User: Which surface of the target does this 65-residue minibinder cover? The target is a phosphotyrosine protein phosphatase I domain-containing protein from candidate-phyla bacteria.

Target: MHIHFVCSGNSYRSRLAEAYLKSKLGSKEIKVSSSGIEASLHKFGNGPICWYAMRLMKRNALIEFMSWQQQQTTKELLSGVDLLICMRQEHLDFCQNGMGYTGEFEVWDVPDLNEMDGFMPSTQSGLETDINHIELTEQTFRLIVEKVDKLIEGLRNS

Starting binder: MKYTLEEAKELFEKSNFKTNEEINKFFAIVAKSLSEEELDILRLKAYKKYPKTIEKGFKEYKKRR

Predicted complex (target, then binder):
């Protein structure tokens, strides 16, 4: 079985989900990977992994499950995926309409950092920006944990 | 490789990173060795040395469409 997470940049949401799910799986029979529909545009500067995601992984003992690959979503990567999990509808649309994906899927509706209530745009004071983004990343992680835990429960019942 | 905080600080002070991605890569490498608190200390040094580089790495002001 192959579970694949998709977001935009593959430096934040899909990486957190990938690492957390890997940390909960004791079996080599479930392959877990991730990609981003805009990862090849990484001139955004958040790669190879966003600092807030990396910090959160350290806090939660997930660094050993952190993949190094920031990768673009492609037809090749989607080949052989049994369950596609998209953070937003636009990610699913890209996979289905752009890449021809026809397999099983879920849309989790996990907002990007800049879509969250209380998001602070960057300021001259990096400390205030970091505190805000760290707090929002904790909220994002709690949602991801909830979604992943339900996924695992469903896998055990099948 | 294992790094102490002081070794990571020294490497960072000698660095000449051009992009936020290079800075993030350095942090990912040392994250295996450093505690969460030590990573926070190093982050503050990163803002002092590379404030504009880190700011450019944020995509909040650029549309993704």
């Amino acid at each position: 079985m192959h579970i694949h997470f998709v977001c935009s940049g593959n430096s934040y949401r899909s990486r957190l989900a990938e690492a957390y799910l890997k940390s909960k799986l004791g079996s080599k029979e479930i392959k877990v990977s991730s990609s981003g529909i805009e990862a090849s545009l990484h001139k955004f500067g958040n790669g190879p992994i966003c600092w807030y995601a990396m910090r959160l992984m350290k806090r939660n003992a997930l660094i050993e499950f952190m993949s190094w690959q920031q990768q673009q979503t492609t037809k090749e990567l989607l080949s052989g995926v049994d369950l596609l999990i998209c953070m937003r509808q636009e990610h699913l649309d890209f996979c289905q309409n752009g890449m021809g994906y026809t397999g099983e899927f879920e849309v989790w509706d996990v907002p990007d950092l800049n879509e969250m209530d209380g998001f602070m745009p960057s300021t001259q004071s990096g400390l205030e920006t970091d505190i805000n983004h760290i707090e929002l990343t904790e909220q994002t992680f709690r949602l991801i944990v909830e979604k992943v835990d339900k996924l695992i429960e469903g896998l055990r019942n099948s | 490789m294992k790094y102490t905080l002081e070794e990571a600080k020294e490497l960072f002070e000698k660095s000449n990173f051009k992009t936020n991605e290079e800075i993030n890569k350095f942090f990912a490498i040392v994250a295996k060795s450093l505690s969460e608190e030590e990573l926070d200390i190093l982050r503050l040094k990163a803002y002092k040395k590379y404030p504009k580089t880190i700011e450019k790495g944020f995509k909040e002001y650029k549309k993704r469409r």

Advisor: It covers the target's G45–P48 loop, a hydrophobic patch of W51, M54 and W68, basic R55, K58 and R59, and a stretch around S122 and D130. All structures and binding effects here are inferred by computation, not observed. Each step modifies the reference, the best design so far.

User: What do L39E, K56S and G57A do?

Advisor: They are predicted to destabilize the complex greatly. Binder L39 originally rests against target K58, while K56 and G57 contribute little contact. The variant cannot be placed reliably, so the cause is uncertain.

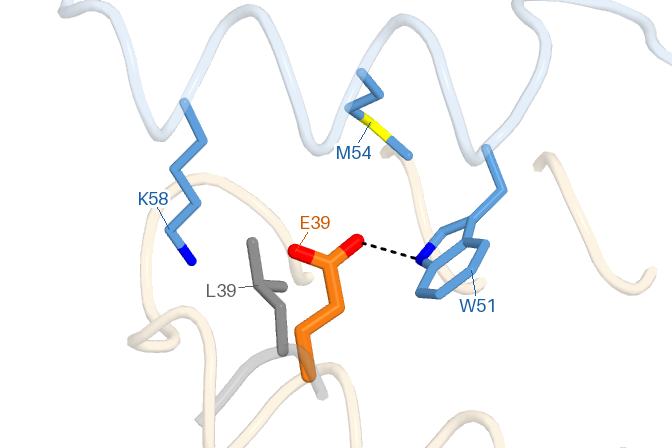
L39E near target W51, M54 and K58, with old side chain gray, new orange and target residues blue. Each close-up shows one of several predicted models, with close polar atoms joined by dashes; the description keeps to bonds found in a majority of the models.

User: And F12K, L44E and Y61K?

Advisor: This variant is predicted to bind far worse. The old residues hardly engage the target, and the new ones make no lasting contact, yet the binder shifts and loses contacts with target G45. Charging hydrophobic positions may disturb its fold.

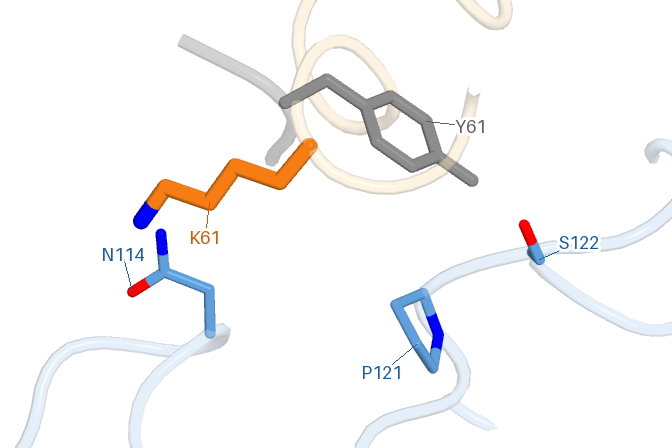
Y61K near target N114, P121 and S122.

User: What about N24W with L39E?

Advisor: Predicted binding is far worse. Binder N24 hydrogen-bonds to the backbone of target N46 and G47, whereas tryptophan only grazes that loop. Binder E39 gains salt bridges to target R55 and K58, apparently without compensating.

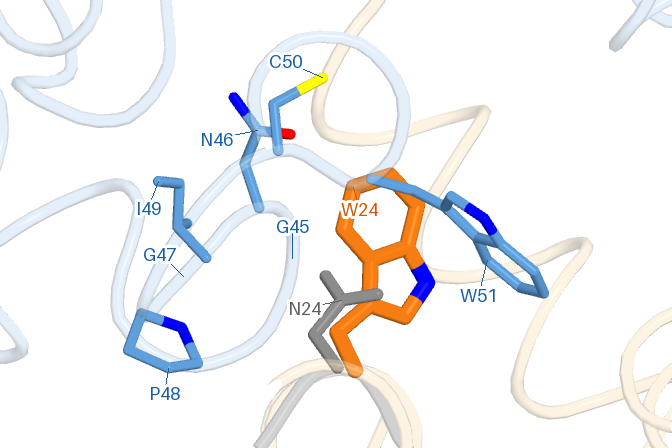
N24W beside target residues G45–W51.

User: N24M, A31G and E55D?

Advisor: They are predicted to destabilize the complex severely. Methionine lacks the amide that bonds to the target loop, and glycine gives up alanine's packing against target M54; either loss could matter. Binder position 55 remains marginal.

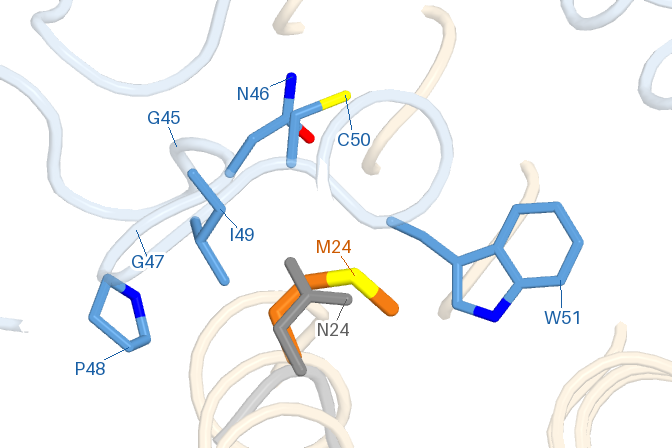
N24M beside target residues G45–W51.

User: How do L34F and E55L fare?

Advisor: The pair is predicted to bind worse. Binder position 34 keeps its backbone hydrogen bond to target K58, and 55 still skims target S122. The contacts don't explain the decline.

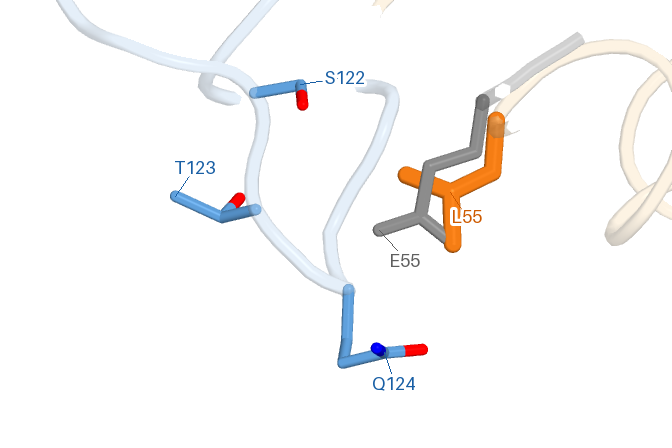
E55L near target S122, T123 and Q124.

User: E21G, F27M and E55Q?

Advisor: Predicted stability is about unchanged. Glycine loses glutamate's hydrogen bond to target H42, and glutamine stays peripheral. Methionine preserves phenylalanine's packing against target W51 and M54, suggesting that this patch needs no aromatic partner.

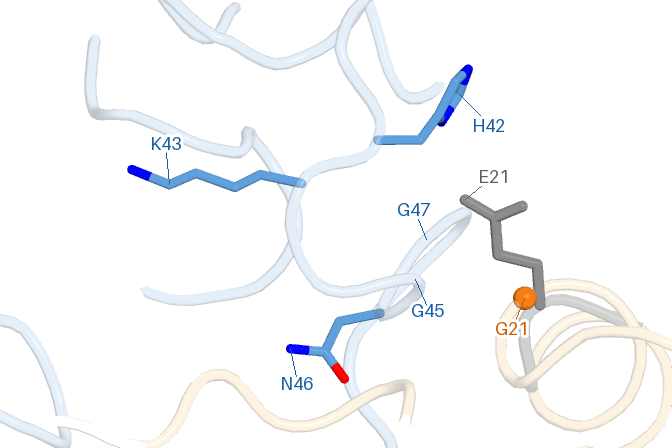
E21G near target H42, G45 and G47.

User: E21L with L39Q?

Advisor: This step is predicted to destabilize the complex greatly, leaving no dependable placement. Since binder position 21 tolerates glycine in the previous step, suspicion falls on the polar glutamine replacing leucine beside target K58, though neither substitution is isolated.

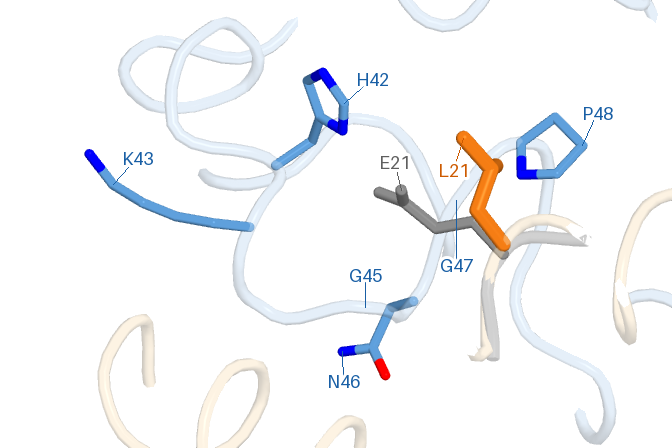
E21L, overlaid on the reference pose, near target H42, G45 and G47.

User: E36T, L39P and R65K?

Advisor: The variant is predicted to bind far worse. It sits differently, losing salt bridges from binder E36 to target R55 and R59, and from binder R65 to target E90. Proline loses leucine's contact and may distort helix 3.

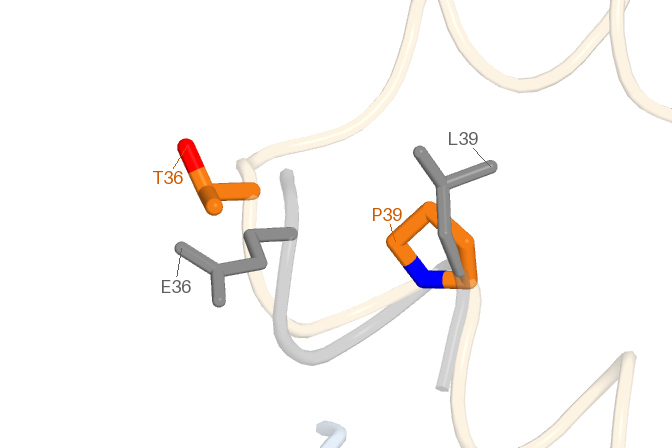
E36T and L39P, with the old binder overlaid on the new pose and no target residue close enough to draw.

User: E36D, R43F and G57A?

Advisor: A large destabilization is predicted, with no trustworthy arrangement. Binder R43 normally lies against target W51 and pairs with target D130, a salt bridge phenylalanine cannot make. The shorter aspartate may also reach the target's arginines poorly.

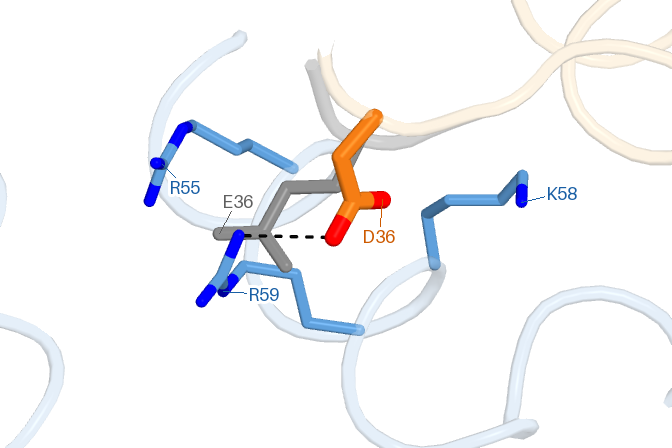
E36D near target R55, K58 and R59.

User: What happens with F27W and E55M?

Advisor: Predicted binding stays about level. Tryptophan still covers target W51 and M54, so this patch seems to accept varied hydrophobic shapes. Binder position 55 goes from faint contact to none that persists.

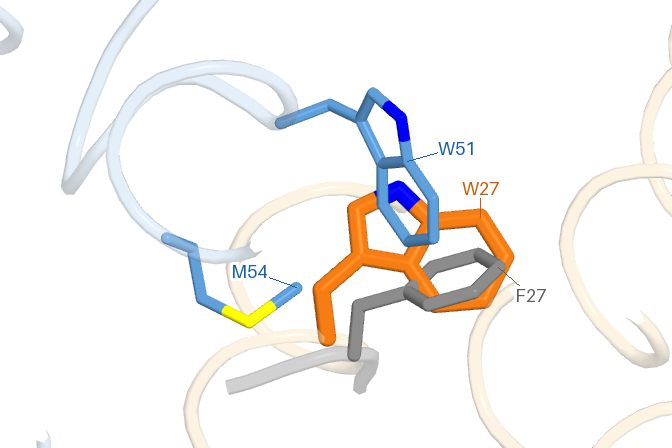
F27W beside target W51 and M54.

User: N24T, R43M and R64K?

Advisor: These are predicted to destabilize the complex sharply, and the binder's placement is uncertain. Threonine may miss the loop backbone that asparagine reaches, and methionine cannot form a salt bridge with target D130. Lysine retains the charge that binder R64 offers target E38 and D112.

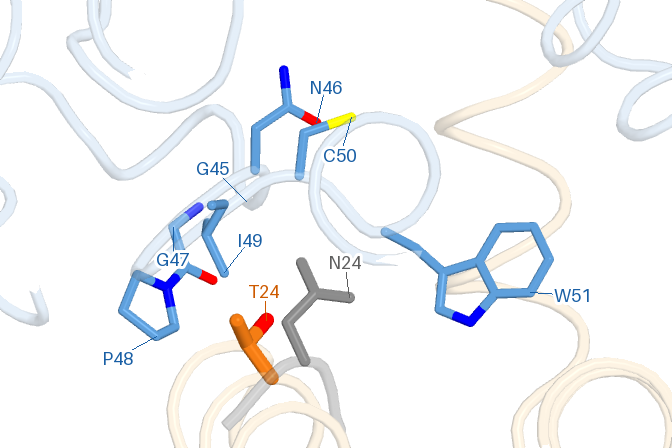
N24T, overlaid on the reference pose, beside target G45–W51.

User: A31V with Y61K?

Advisor: This pair is predicted to stabilize the complex, and it replaces the starting design as the reference. In a shifted pose, valine keeps the backbone hydrogen bond to target K58 and meets target I63 instead of M54. Lysine, unlike the disengaged tyrosine, bonds to the target's M116 backbone and lies against F119. Y61K also appears in the unfavorable second step, so its context probably matters.

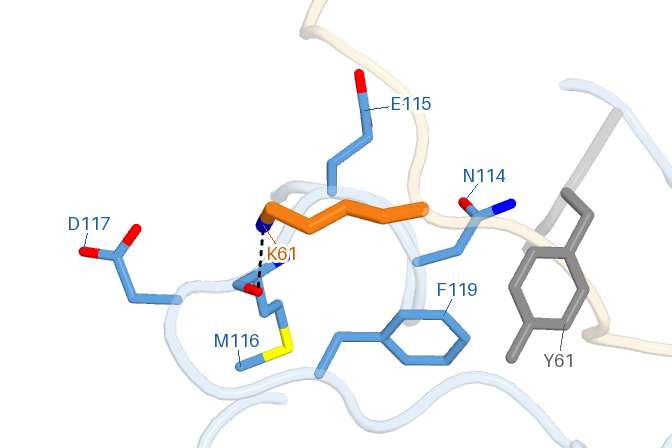
Y61K near target N114, M116 and F119, with the old binder overlaid on the new pose.

User: From there, E36K and Y47W?

Advisor: The result is predicted to bind far worse, with no reliable placement. Lysine probably repels target R55 and R59, which glutamate attracts. Tryptophan also removes the tyrosine that hydrogen-bonds to target D130.

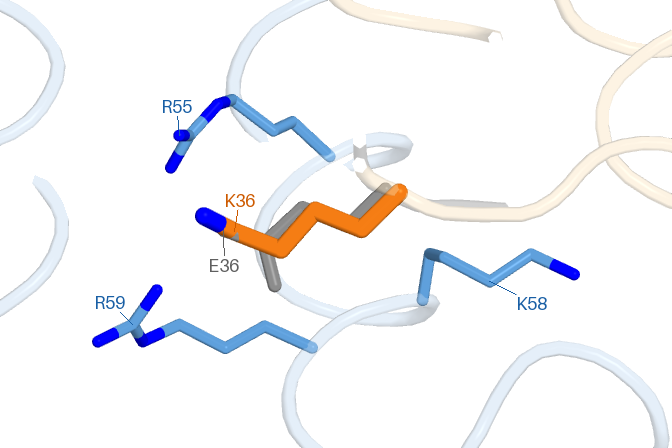
E36K, overlaid on the reference pose, near target R55, K58 and R59.

User: L39M and K59R?

Advisor: Predicted stability is essentially the same, so neither is kept. Methionine contacts target W51 and M54 instead of K58, while arginine, like lysine, only brushes target P121 and S122. Unlike glutamate, glutamine or proline, methionine is both hydrophobic and helix-friendly, which may explain its tolerance.

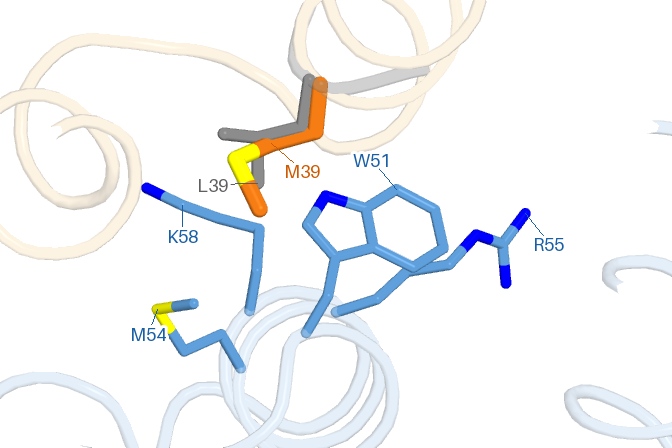
L39M near target W51, M54, R55 and K58.

User: E21Y and Y47L?

Advisor: This variant is predicted to bind better and becomes the reference. Binder Y21 gives up the hydrogen bond to target H42 and lies across G47 and P48; aromatic rings often suit proline. Binder L47 stays against target G126 but cannot hydrogen-bond to D130. Binder N20 and N24 gain hydrogen bonds to the target loop, which may help.

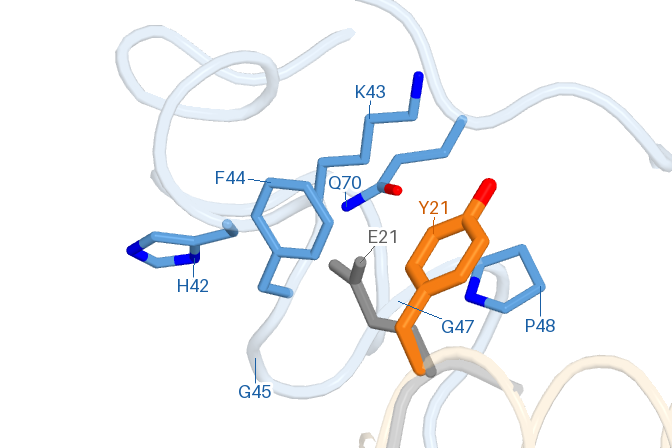
E21Y near target H42, G47 and P48.

User: K61R and R65Y?

Advisor: Predicted binding is comparable, and the reference stands. Arginine exchanges lysine's contacts with target M116 and F119 for H42, N46 and a salt bridge to D112, perhaps an even trade. Binder position 65 loses only glancing contacts.

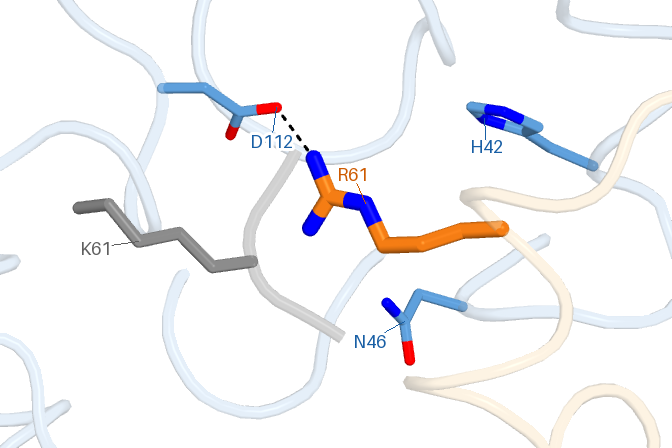
K61R near target H42, N46 and D112, with the old binder overlaid on the new pose.

User: G57A, F58T and K62A?

Advisor: Together they are predicted to stabilize the complex, and all are kept. Binder position 57 loses its backbone hydrogen bond to target N46. Threonine trades phenylalanine's broad contacts, including target C50, Y52 and F119, for packing against P121 and S122. Binder position 62 moves from target N114 to F119 and P121. Smaller side chains may fit this loop more closely, but no single substitution can be credited.

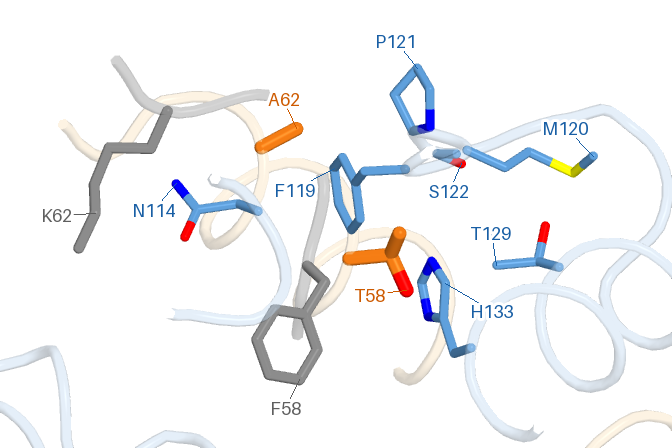
F58T and K62A near target N114, F119, P121 and S122.

User: Which design is best overall?

Advisor: The one carrying E21Y, A31V, Y47L, G57A, F58T, Y61K and K62A. It is predicted to bind far better than the start, with a confidently modelled interface.

Final binder: MKYTLEEAKELFEKSNFKTNYEINKFFAIVVKSLSEEELDILRLKALKKYPKTIEKATKEKAKRR

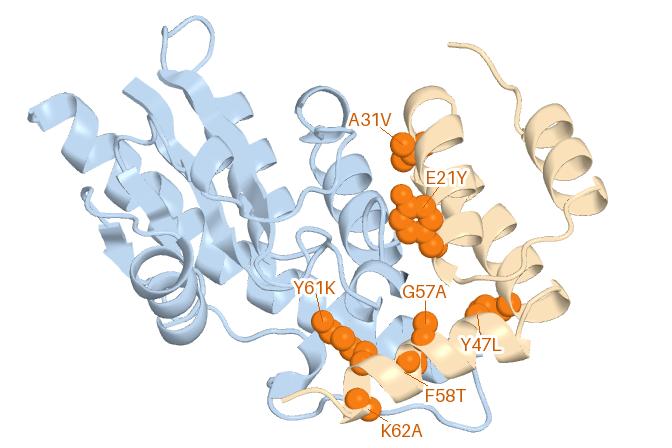
The final complex, with target pale blue, binder pale orange and side chains differing from the start as orange spheres.

User: What does this target want from a binder?

Advisor: Substitutions come in groups, so individual preferences are inferred. The predictions favor binder N24 for bonding to the target's loop backbone, acidic E36 and D40 facing the target's basic helix, and binder R43 spanning target W51 and D130.

They also favor hydrophobic binder residues: phenylalanine, methionine or tryptophan at 27, leucine or methionine at 39, and valine at 31 against target I63. Binder Y21 over target P48 is favored together with binder L47, as are small residues at 57, 58 and 62 around a basic 61 near target D112.

The predictions argue against replacing binder N24, E36 or R43, putting polar residues or proline at 39, and charging positions 12 and 44 together.